Engineer: The target is a C_GCAxxG_C_C family protein from the Terrabacteria group: MVVDNTKQDFIEKVSKKAGDYEEMSVNCAQGTIAALAEEFDFDGIEELIKSASFFPGIMLRGETCGAVTGGLMALGMALGREKLSDPSYKTPEAAEELLRRRTLVWNFCEEFKEKWGSTMCNCVRPAIMGRDYNTMIPEERVQFINDDGAKMCRQPPEFAARLIAEILLAEGIEPKR

The starting design is a 77-residue minibinder: SEIRELRARLAQARDDYRKLRRKYVEKRRKLRETIAAGDFLRASMYRDYVRMLVDALPYQIDRIIELRRRLRRARAA

The predicted pose of the binder on its target:
């Protein structure tokens, strides 16, 4: 059986880019959404990056991992509701499509949780680095930097971006050329 | 003793400062390289890291100064 290496090469490129952007910016939400937005040519990449600024750990509280929140932003761009006034759920077909989309997003979160034990940064970071940090505290920020935290924390953005790239391709959303 | 403990903390704080300084130099170089390549998205990301480092350096300097002051007081007692 011959595996389609072009699709897998693209997925690996997106995954690596998300990791690179996390390592460069020290923001896993921005790294994840920036890589996906760039490779799938989402409108408004600058606005998406800006909007993701405070999502890591829900403003560094150790809560939801930025790879998850950045990934949800990407899934929202592709599968989300267009307008608040959109009556798209009024027919059985629209309701079925909404359920299908919600199930895809739900499963992304479940796969992330299975990989890392939780979607929470206060579980994910210890799994990777052996401890957590409150980088609102200057001493812990120094320790996080000196422990190579951005490099070590490439893994959740890489994993999230891989899963989401697979979902978007399966949904017929075409890569940027 | 208090003096021995303060000496150990000062040595660690100086080492932490040197590691921060080295990382700052590295990331500033990466920033220059991305600007020269015209890669402004990646440059903006390195600028964020550089800012984080610039914000951390004064804290670490202040910590060293305070530990020196405490050590001076402990030696004078």

Where do they meet?

Analyst: Binder helix 1 lies against target Val142, Ile145, Asn146 and Asp148. Helix 2 runs from target Tyr21, Met24, Ser25 and Val26 across to the helix carrying Pro138 and Arg141. All structures and outcomes here are predictions, with no affinity measurements behind them.

Engineer: What do the binder mutations M45I, Y49I and Y59I do together?

Analyst: They bring a large predicted loss. Three helix 2 side chains that touch the target become shorter and beta-branched, perhaps losing reach, but the mutant has no reliable pose to confirm that.

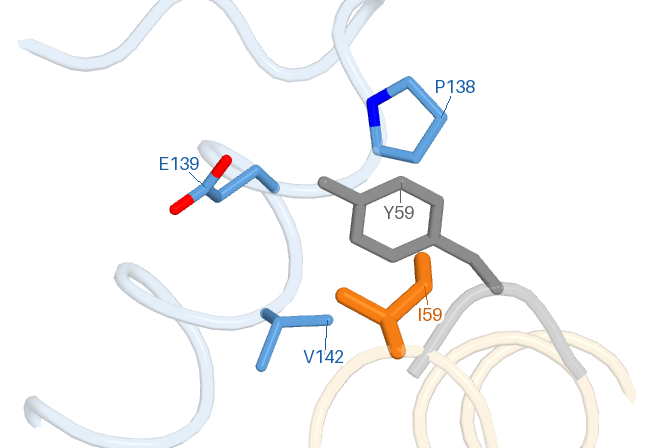
Y59I near target Pro138, Glu139 and Val142, with the old side chain gray, the new one orange and target residues blue. These views use one predicted model apiece and draw its polar contacts as dashes; the text goes by what most predictions agree on, which may be fewer bonds.

Engineer: And M45S alone?

Analyst: It ranks far worse. Serine still touches target Met24 and Ser25 but loses methionine's contact with Tyr21, suggesting that this position needs nonpolar bulk.

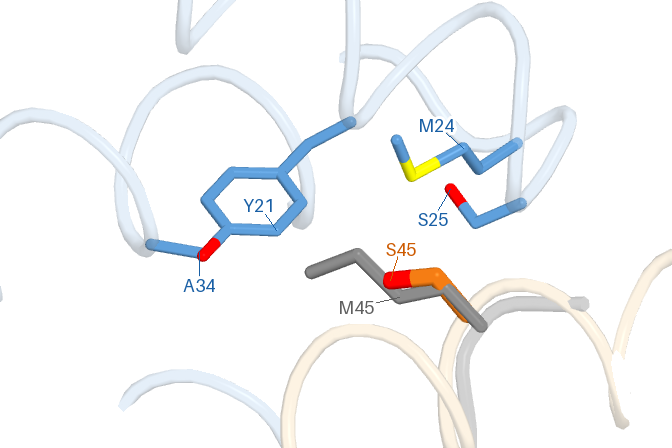
M45S beside target Tyr21, Met24, Ser25 and Ala34.

Engineer: What about D16L, R42V and Y49W?

Analyst: Predicted affinity decreases sharply. The original residues hydrogen-bond to target Asn146 and Tyr21 and pack around Val26. The mutant cannot be placed with confidence, so the cause stays open.

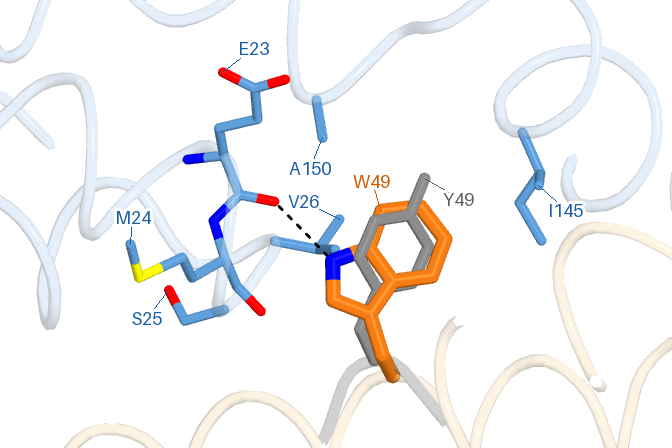
Y49W among target Met24, Val26, Ile145 and Ala150.

Engineer: How do D48E, Y59H and Q60F fare?

Analyst: This mutant ranks far worse. Binder Asp48 and Gln60 only graze the target, whereas Tyr59 covers target Pro138, Glu139 and Val142. Losing that cover may matter, but the new pose is uncertain.

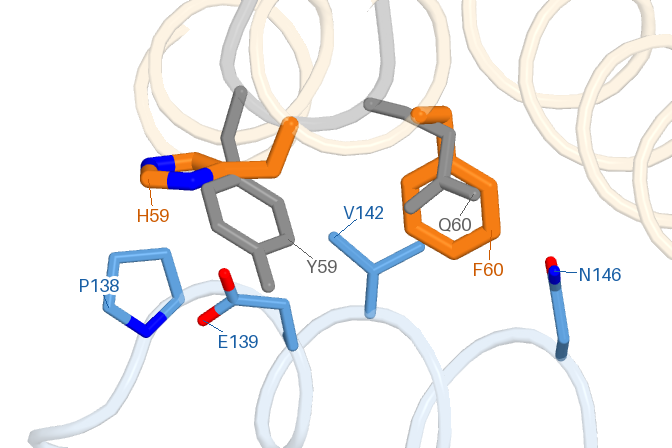
Y59H and Q60F near target Pro138, Glu139, Val142 and Asn146.

Engineer: K19D, L41F and D48L?

Analyst: Another large predicted loss, with no dependable pose. The mutations reverse a charge beside target Asn146, add bulk against Tyr21 and remove a peripheral acid, and their effects cannot be separated.

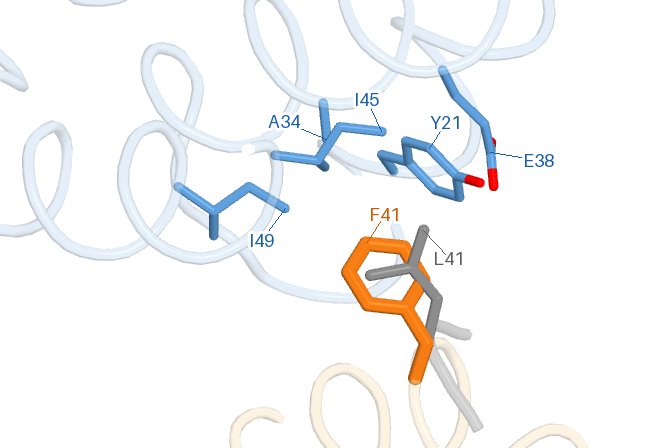
L41F near target Tyr21, Ala34, Glu38, Ile45 and Ile49.

Engineer: Suppose D16L, L41F and M45F are combined.

Analyst: Predicted affinity decreases steeply. Two neighbors of target Tyr21 become aromatic at once, and the aspartate beside Asn146 turns nonpolar. No trustworthy complex emerges to show which change matters.

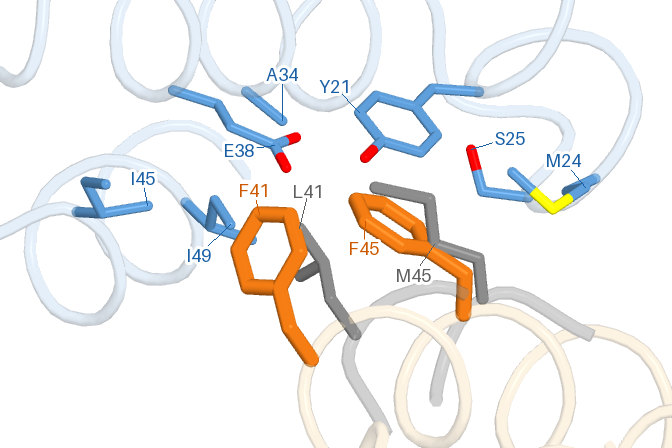
M45F and L41F around target Tyr21, Met24, Ala34 and Ile49.

Engineer: What does R42I do?

Analyst: It ranks worse. Isoleucine removes a positive charge near target Lys17 and still meets Tyr21 and Met24. However, Tyr21 loses both its hydrogen bond to arginine and its contact with binder Leu41, which probably outweighs any relief from repulsion.

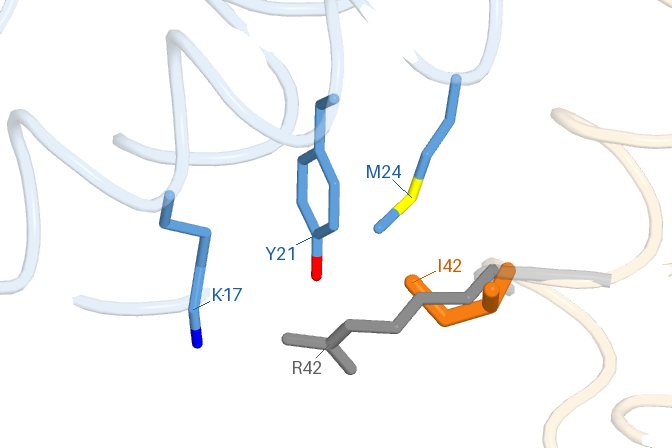
R42I beside target Lys17, Tyr21 and Met24.

Engineer: And D16M, M45A and Y59A?

Analyst: The predicted loss is large. The alanines plausibly strip away packing at both the target's Tyr21 and Pro138 patches, though the mutant's placement is unresolved.

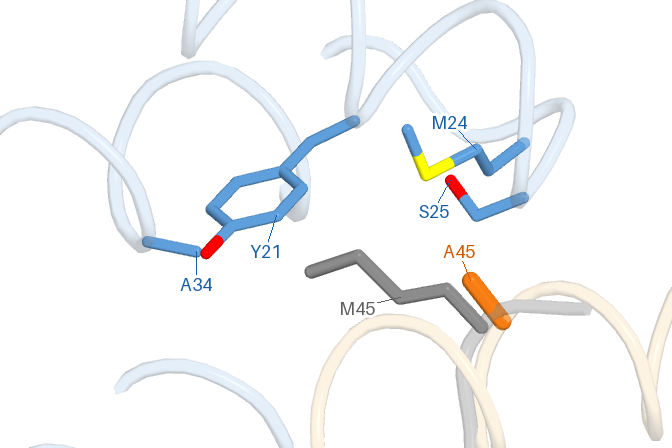
M45A facing target Tyr21, Met24, Ser25 and Ala34.

Engineer: How about D48F?

Analyst: Predicted affinity decreases. Aspartate only brushes target Ser25 and Gln30, while phenylalanine rests against Ser25. That added contact does not explain the loss, although a nonpolar ring may suit this polar edge poorly.

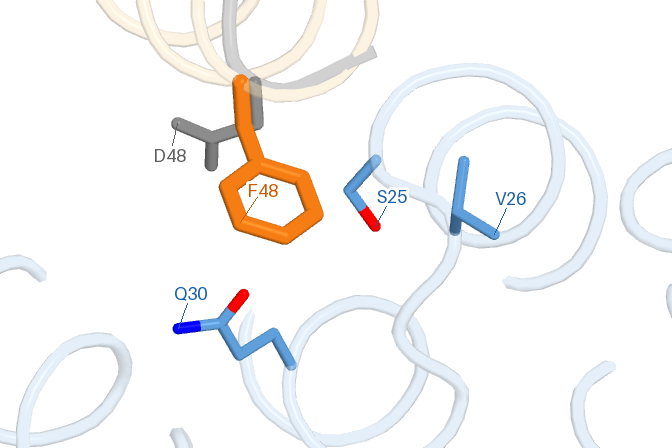
D48F near target Ser25, Val26 and Gln30.

Engineer: What happens with K19H, L20Q and L41N?

Analyst: The mutant ranks far worse. Leucines against target Val142, Ile145 and Tyr21 become polar amides, which could weaken hydrophobic packing. The pose is unreliable, though, and the lysine beside Asn146 changes too.

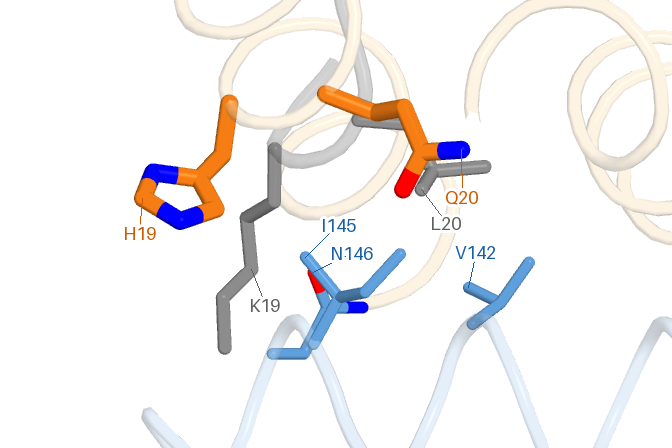
L20Q and K19H opposite target Val142, Ile145 and Asn146.

Engineer: And L20F by itself?

Analyst: It gives a large predicted loss. Leucine touches target Val142, Ile145 and Asn146, but phenylalanine keeps only Ile145. Nearby contacts rearrange, with binder Asp16 trading its hydrogen bond to target Asn146 for packing, so the ring seems to disturb how helix 1 sits.

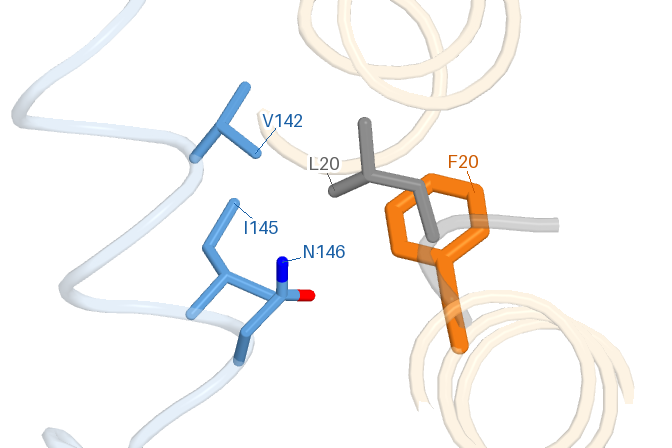
L20F against target Val142, Ile145 and Asn146.

Engineer: What about Y49F?

Analyst: It ranks better and replaces the starting sequence as the working design. Both rings contact target Met24, Val26 and Ala150, so the contacts alone give no reason. Possibly tyrosine's hydroxyl is costly to bury among these nonpolar side chains.

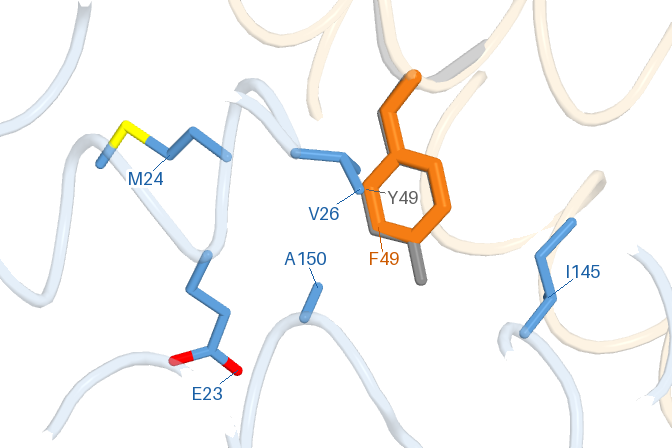
Y49F among target Met24, Val26 and Ala150.

Engineer: What does K23I do on that background?

Analyst: Predicted affinity is about unchanged, and the working design keeps lysine. Isoleucine holds on to target Ile145 but gives up the salt bridge to Asp148. New contacts may compensate: binder Lys19 hydrogen-bonds to the target's Asn146 backbone, and binder Phe49 reaches Ile145.

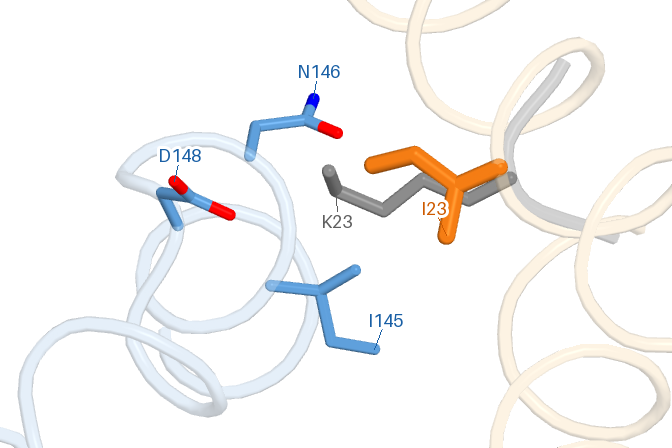
K23I beside target Ile145, Asn146 and Asp148.

Engineer: How do M45F, M52L and Y59W fare?

Analyst: They give a predicted gain, and all three enter the working design. Binder Phe45 keeps methionine's partners and adds target Ala34 and Ile49. Binder Trp59 reaches target Val142, which tyrosine no longer does in the Y49F design. Binder Leu52 keeps target Val26 but loses Arg141 and Ile145. Broader aromatic packing is a likely reason, though no single mutation can take the credit.

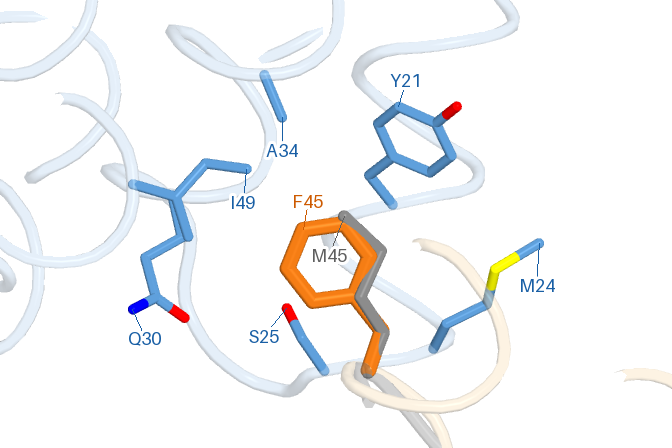
M45F among target Tyr21, Met24, Ser25, Ala34 and Ile49.

Engineer: And F45W, F49S and A56G?

Analyst: Predicted affinity decreases greatly. Tryptophan hydrogen-bonds to target Gln30 but loses target Ile49, serine scarcely reaches Met24 and Val26, and glycine, like alanine, only skims Val142. Binder Leu20, Leu41 and Leu52 also lose contacts. Removing the ring at binder position 49 may loosen the interface, but that mutation is not isolated.

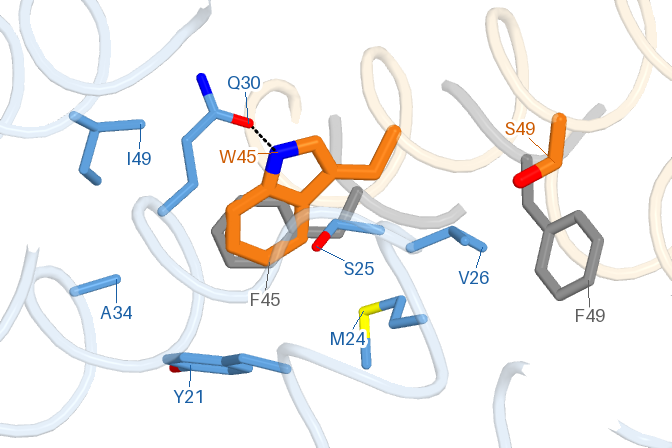
F45W and F49S near target Tyr21, Met24, Val26 and Gln30.

Engineer: What does A56T do?

Analyst: Predicted affinity increases, so it joins the working design. Where alanine hardly meets the target, threonine packs against Arg141 and hydrogen-bonds to it, and binder Leu52 regains target Arg141 and Ile145. Having both a methyl and a hydroxyl probably suits arginine's aliphatic stem and polar groups.

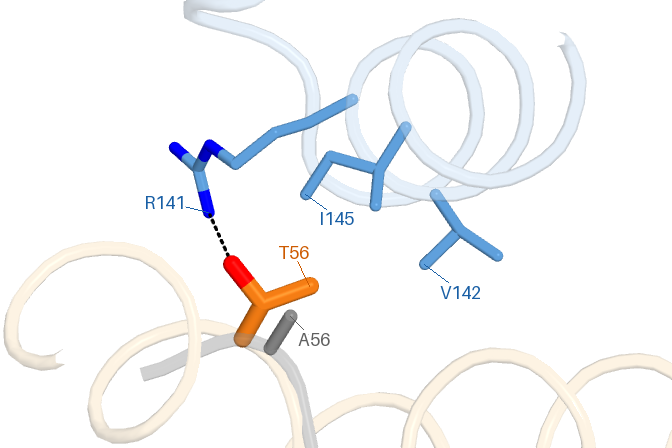
A56T beside target Arg141, Val142 and Ile145.

Engineer: How about W59F?

Analyst: It ranks about the same, so tryptophan stays. Both rings cover target Pro138, Glu139 and Val142, suggesting that the smaller one is enough.

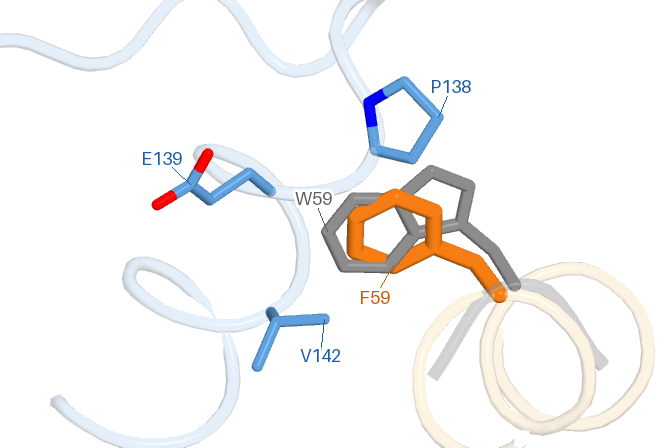
W59F over target Pro138, Glu139 and Val142.

Engineer: And F49H?

Analyst: There is no clear predicted gain or loss, and phenylalanine stays. Histidine keeps target Met24 and Val26, loses Ala150, and hydrogen-bonds to the backbone of target Glu23 and Met24. Those bonds may offset the lost packing.

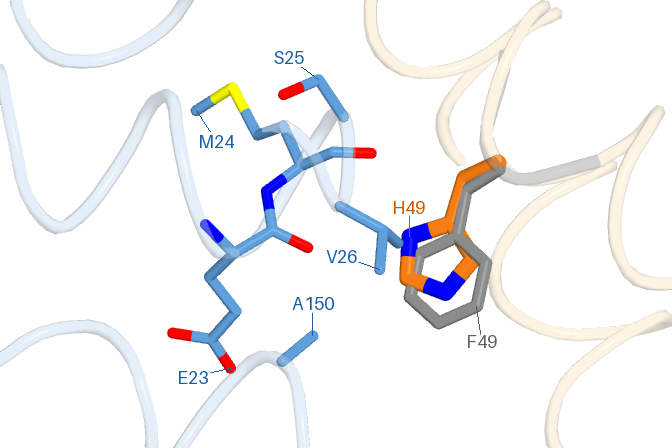
F49H among target Glu23, Met24, Val26 and Ala150.

Engineer: Which design is best overall?

Analyst: The one carrying M45F, Y49F, M52L, A56T and Y59W, which ranks far better than the start and has a confidently modelled interface: SEIRELRARLAQARDDYRKLRRKYVEKRRKLRETIAAGDFLRASFYRDFVRLLVDTLPWQIDRIIELRRRLRRARAA

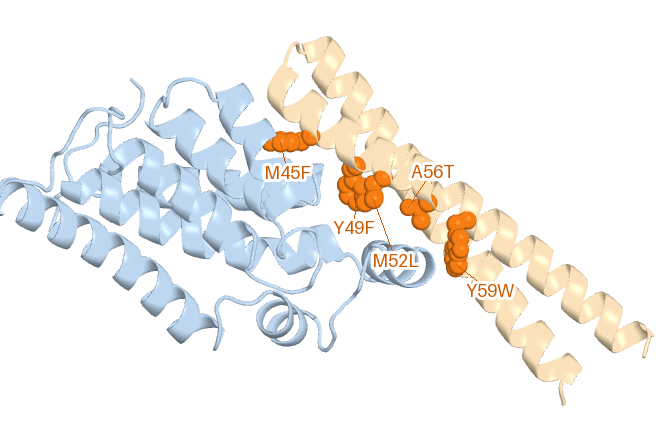
The final complex, with the target pale blue, the binder pale orange and side chains that differ from the start as orange spheres.

Engineer: So what does this target want from a binder?

Analyst: The predictions favor a largely nonpolar helix 2 face with three rings. Binder Phe45 fits between target Tyr21, Met24 and Ala34, although it also appears in a losing combination with D16L and L41F. At binder position 49, phenylalanine or histidine suits target Met24 and Val26. At 59, tryptophan or phenylalanine covers target Pro138 and Val142.

Around those rings, they favor binder Leu20 against target Val142 and Ile145, binder Thr56 bonded to target Arg141, and arginine over isoleucine at binder position 42. The salt bridge from binder Lys23 appears replaceable. They argue against a small polar side chain at 45, phenylalanine at 20 or 48 and, less certainly because the evidence comes from combined mutations, giving up the rings at 49 and 59.